# Side-chain replacements in a minibinder for a Jiangella ACT domain protein

The starting design was a 79-residue minibinder that lay edge to edge with a β-strand of its target, an ACT domain-containing protein from Jiangella. All structures and binding effects here were computed, not measured.

Target sequence: MGAFTVVFDNRPGRLAQLCEVMAARGVNLVICGVAHGETGTIAFIADDETAARTALQDSDLPATERPSLTVRLKNAPGAGAAMFRRLADNGVNVEVFLPVRVSDTQFMAVLCVDDDEAARSVLGSQIAG

Starting design: MPKTAEELYEELKPRLLEAIKKGKSIFVVFDQKDGLLAIYLFDINTMVFEILFESEDNSATAEDIAYLNTQLYDLVKEN

The two are predicted to dock like this:
Amino acid sequence: MGAFTVVFDNRPGRLAQLCEVMAARGVNLVICGVAHGETGTIAFIADDETAARTALQDSDLPATERPSLTVRLKNAPGAGAAMFRRLADNGVNVEVFLPVRVSDTQFMAVLCVDDDEAARSVLGSQIAG
Amino acid sequence: MPKTAEELYEELKPRLLEAIKKGKSIFVVFDQKDGLLAIYLFDINTMVFEILFESEDNSATAEDIAYLNTQLYDLVKEN
Repeated sequence: MGAFTVVFDNRPGRLAQLCEVMAARGVNLVICGVAHGETGTIAFIADDETAARTALQDSDLPATERPSLTVRLKNAPGAGAAMFRRLADNGVNVEVFLPVRVSDTQFMAVLCVDDDEAARSVLGSQIAG
Repeated sequence: MPKTAEELYEELKPRLLEAIKKGKSIFVVFDQKDGLLAIYLFDINTMVFEILFESEDNSATAEDIAYLNTQLYDLVKEN
């Protein structure tokens, strides 16, 4: 299971191209864009990772694929900090943190970490899938 | 969405500017299967998300997120 990240110049046609390439292959995405700093970053997950990887290769779109996990946390002060502290205490760095779904009481997010096995061990029941 | 992405952006822009000045992160999320478009604000100090916008139907398109992502990138870069 993996998440994909693309770093690109601020060009609206690039994201549309990504979506069109995936749609042509029947791949559904959950896409998250982060607006912070000078460079745009897009991360996404695909329902068919093999088809997504092939589509990116065929279209010469530079993307990085990373192992990822989905977590479910309370959307309240302290919950996220506790998770990150547990990961840090066990030597796990979080490289990507992207929301997928948010409500007033909880959220689901995708994490990309530098030690997937350790992260899964630490997080236990917070892993949603 | 009953509004265009441009109309939505202009409506939300004052709140987006306030969030940037407060140092919050802005996430634009598009779930292509469900047609769900959302804009979340994230406060790193509390690690709490706020829902700024969430579409009420499944009419959002890839062009909508592409437009919003570009506008948000430009807005952050300017401020």

The binder's first strand paired with the target through backbone hydrogen bonds, from I26, V28 and F30 to target A35, G33 and I31. Binder residues F27, Y40, F42 and F49 covered a hydrophobic patch around target F97, P99 and V102, while the binder's second helix lay across target P12, L15 and C19. Each mutant was compared with its parent, the best design at that point.

## V28N

Binder V28, in the first strand, was hydrogen-bonded through its backbone to target G33. Asparagine was predicted to be neutral and was not kept. The bond survived, probably because main-chain pairing does not require a particular side chain.

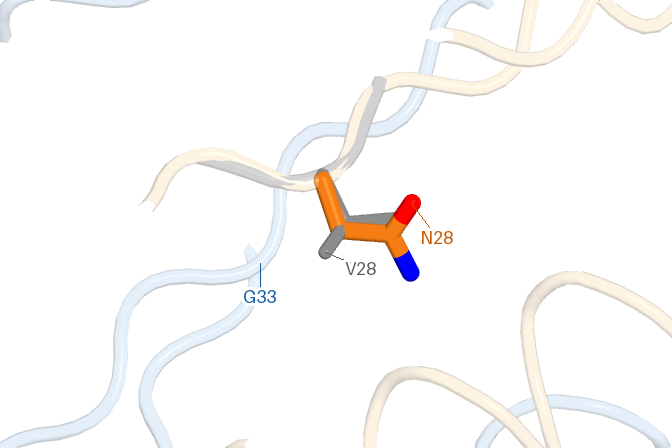
V28N beside target G33, with the old side chain in gray, the new one in orange and the target in blue. Dashes in these pictures mark polar contacts in a single prediction; only those that persist from model to model count as bonds in the text.

## S25P

In the loop before the binder's first strand, S25 only grazed target H36. With proline, the modelled interaction got stronger, and this mutant became the parent. The ring rested against H36, although binder Y73 lost a hydrogen bond to the target E38 backbone. Proline may have offered better packing while stiffening the entry to the strand.

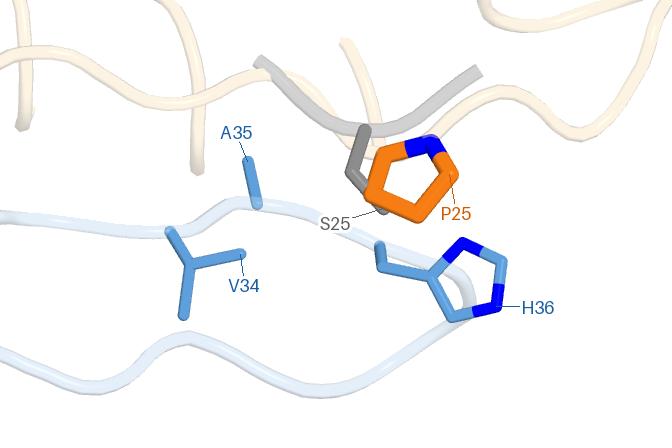
S25P with target V34, A35 and H36.

## D31Y

D31, ending the binder's first strand, touched target V30 and formed a salt bridge with target R101. Tyrosine reduced predicted binding and was dropped. It contacted target V30 and V100 and hydrogen-bonded to the V100 backbone, but R101 lost its bridges to both binder positions 31 and 34. Binder Q32 also lost a hydrogen bond to target L29. The new contacts apparently could not compensate for these polar ones.

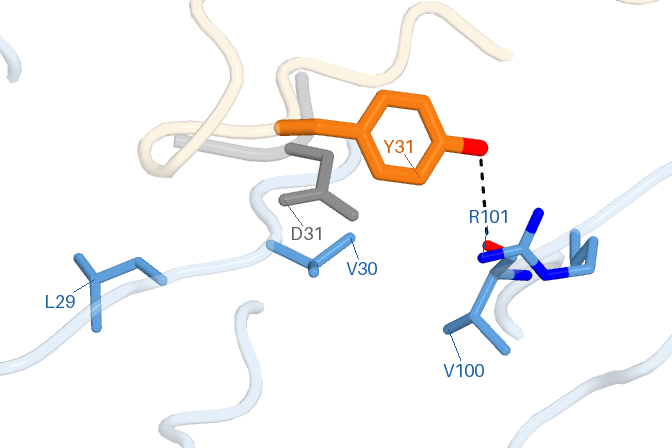
D31Y among target L29, V30, V100 and R101.

## K33T

The binder's loop residue K33 leaned on target N28. Threonine left predicted binding unchanged, so the parent stayed. The shorter side chain scarcely reached N28, suggesting that this contact contributed little.

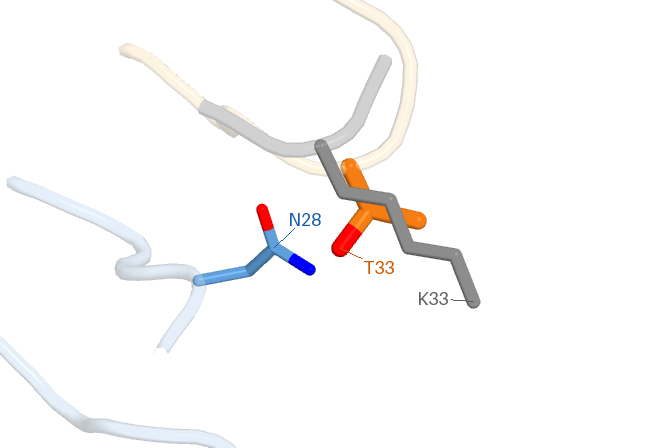
K33T next to target N28.

## I65F

From the binder's second helix, I65 contacted target I31. The phenylalanine mutant came out ahead in the prediction and was carried forward. Its ring reached both I31 and C32 of the target. Nearby, binder F30 met target I31, binder N69 took over from A66 against target L15, and binder Q32 moved a hydrogen bond from target L29 to V27. The larger side chain may have filled the space better, though these rearrangements could also have mattered.

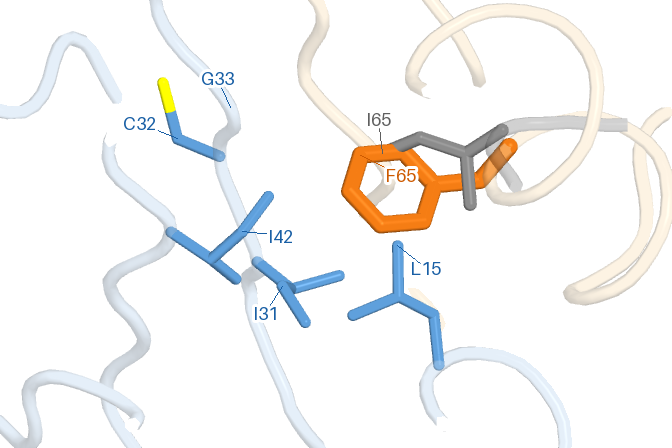
I65F with target L15, I31, C32, G33 and I42.

## I44L

I44 sat in a binder loop without lasting contact with the target. Leucine was neutral in the prediction and was set aside. It brushed target H36, presumably too lightly to matter.

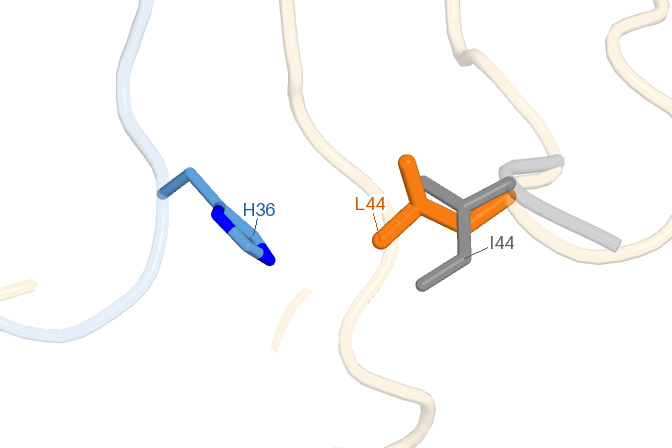
I44L near target H36.

## L36K

In this parent, L36 on the binder's second strand had no consistent target partner. Lysine was expected neither to help nor to hurt, and leucine stayed. The lysine found no partner either, and the salt bridges from binder D31 and D34 to target R101 disappeared. That loss cost nothing evident, so broken bridges alone may not explain the D31Y result.

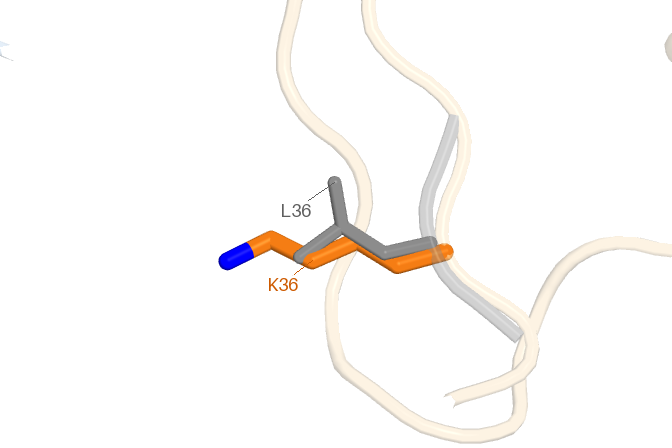
L36K, with no target residue close enough to draw.

## S59E

Binder S59 lay in the loop before the second helix, clear of steady target contact. Predicted binding was about the same with glutamate, which was not adopted. The added charge also stayed out of the interface, a likely reason for its lack of effect.

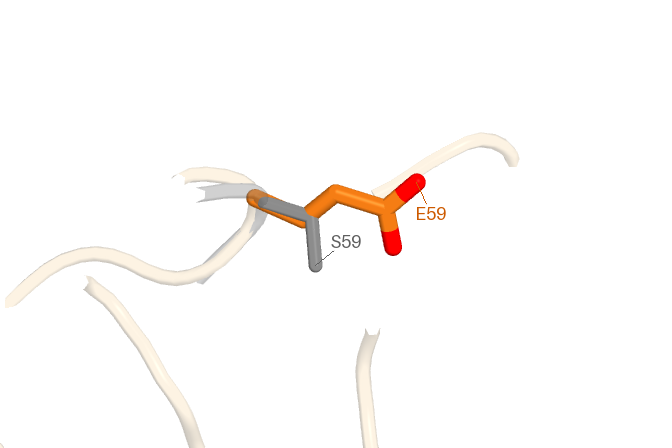
S59E, with no target residue in drawing range.

## F27Y

F27, on the binder's first strand, lay against target C32, V34, F97 and P99. The tyrosine mutant came out level in the prediction, leaving the parent in place. It retained these contacts except F97, so either aromatic ring seemed adequate for this patch.

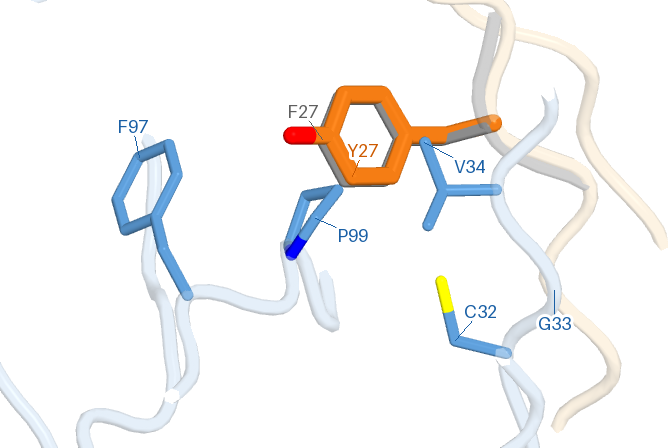
F27Y facing target C32, G33, V34, F97 and P99.

## A62S

A62 in the binder's second helix touched target C19. Serine made the modelled interaction neither stronger nor weaker and was not retained. It still met C19, probably because it is nearly as small as alanine.

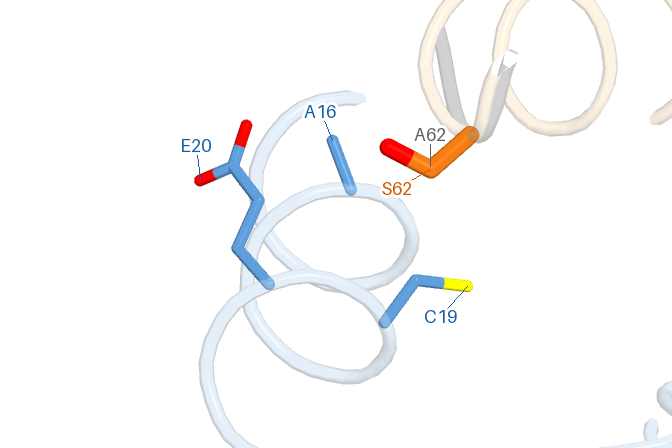
A62S with target A16, C19 and E20.

## V76L

Near the end of the same helix, binder V76 contacted target A35 and G37. The replacement with leucine was predicted to be neutral, and valine remained. Leucine additionally reached target T39, a reminder that an extra contact need not bring a predicted gain.

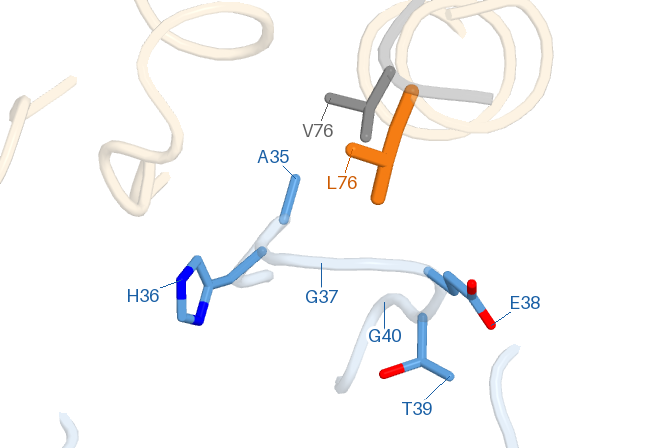
V76L alongside target residues A35 through G40.

## K22E

K22, in the binder's first helix, made no regular contact with the target. Reversing its charge left predicted binding unchanged, and the parent stood. Glutamate was equally unengaged, which suggested that the target was insensitive to charge at this spot.

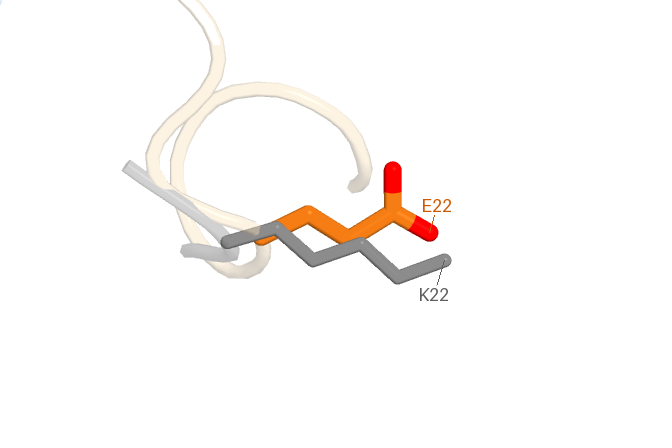
K22E, with no target residue near enough to show.

## Y67F

Although it belonged to the binder's second helix, Y67 had no stable target contact. Phenylalanine drew level in the prediction and was not taken forward. It too stayed off the target, so the missing hydroxyl probably had no interface role.

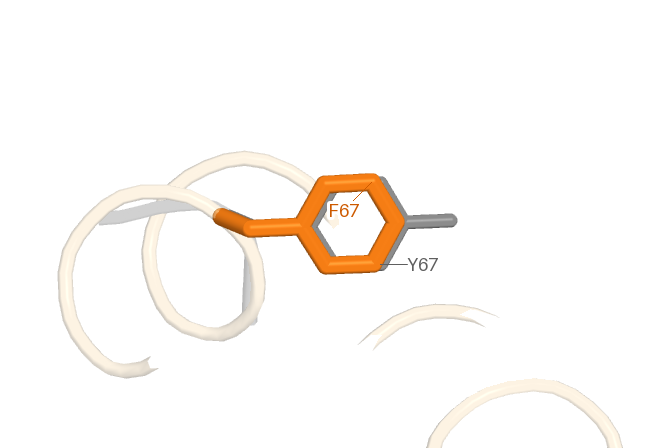
Y67F, without any target residue close enough to appear.

## T46V

Binder loop residue T46 rested on target P77. The modelled interaction held steady with valine, and threonine was kept. Valine has a similar branched shape and preserved the contact, implying that the hydroxyl was dispensable.

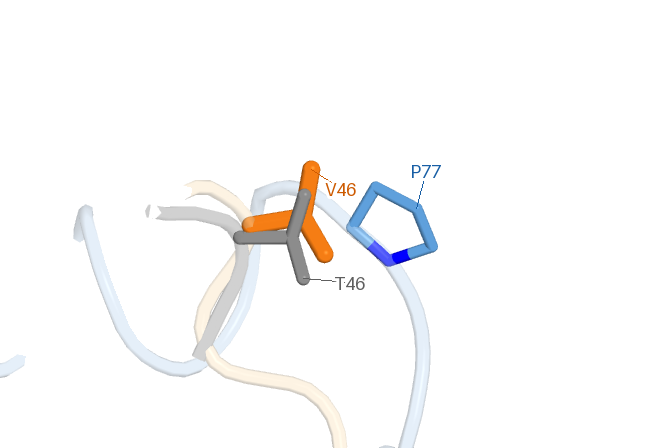
T46V against target P77.

## D34L

From a binder loop, D34 formed a salt bridge with target R101. Leucine was predicted to be neutral, so the parent was unchanged. It only skimmed R101, while binder V29 gained contact with target P99. The bridge may have been worth little, as is common near solvent, or the new packing may have offset its loss.

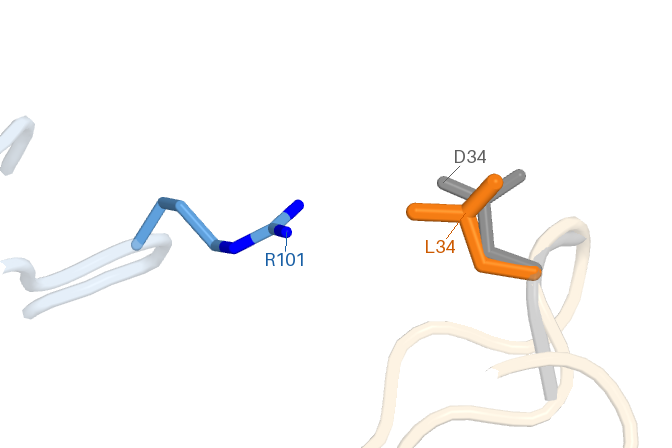
D34L beside target R101.

## L72I

L72, in the binder's second helix, sat against target A35. Isoleucine improved predicted binding and was kept. It touched A35 only faintly, binder V76 gained contact with target H36, and binder F65 lost its contact with target C32. A subtle shift of the helix was possible, but the contacts did not clearly explain the gain.

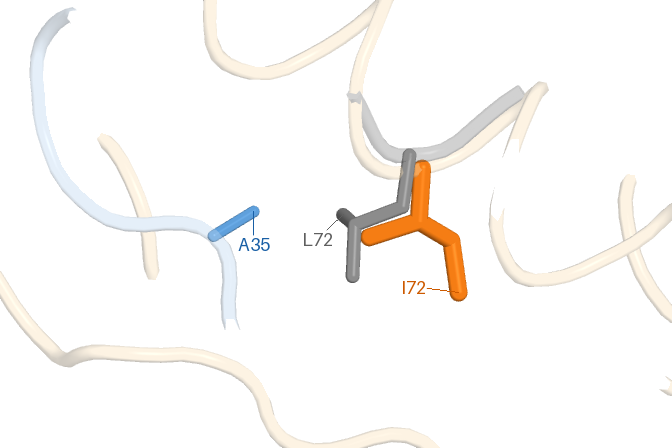
L72I near target A35.

## The design with S25P, I65F and L72I

The best design combined these three replacements and came out far ahead of the start in the prediction, with a confidently modelled interface.

Final design: MPKTAEELYEELKPRLLEAIKKGKPIFVVFDQKDGLLAIYLFDINTMVFEILFESEDNSATAEDFAYLNTQIYDLVKEN

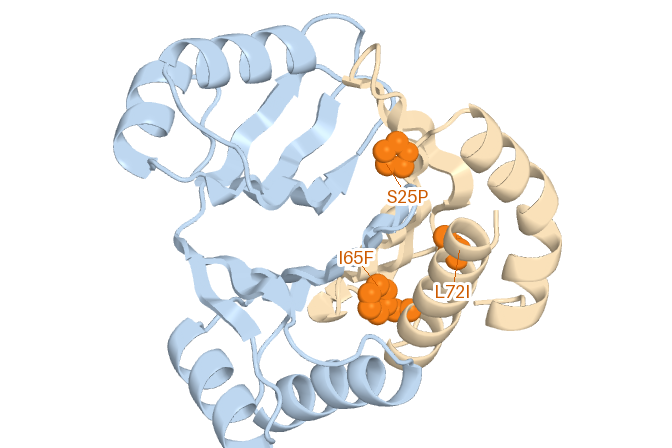
The final complex, with the target in pale blue, the binder in pale orange and the side chains from S25P, I65F and L72I as orange spheres.

## What this target wants from a binder

The predictions favored a binder whose positions 26, 28 and 30 paired by backbone with the target strand from I31 to A35, with proline at binder position 25 against target H36. Aromatic side chains at binder positions 27, 40, 42 and 49 covered the patch around target F97, P99 and V102, and binder M47 met target G80, A81 and F84. Of these five, only position 27 was varied, and it accepted phenylalanine or tyrosine.

On the binder's second helix, the predictions preferred phenylalanine to isoleucine at 65, beside target I31, and isoleucine to leucine at 72. Either alanine or serine suited position 62, facing target C19.

Near target R101, the predictions favored keeping aspartate at binder position 31 and avoiding the bulky tyrosine, whereas the aspartate at 34 was replaceable. Changing charge at binder positions away from the target, such as 22 and 59, brought no predicted benefit.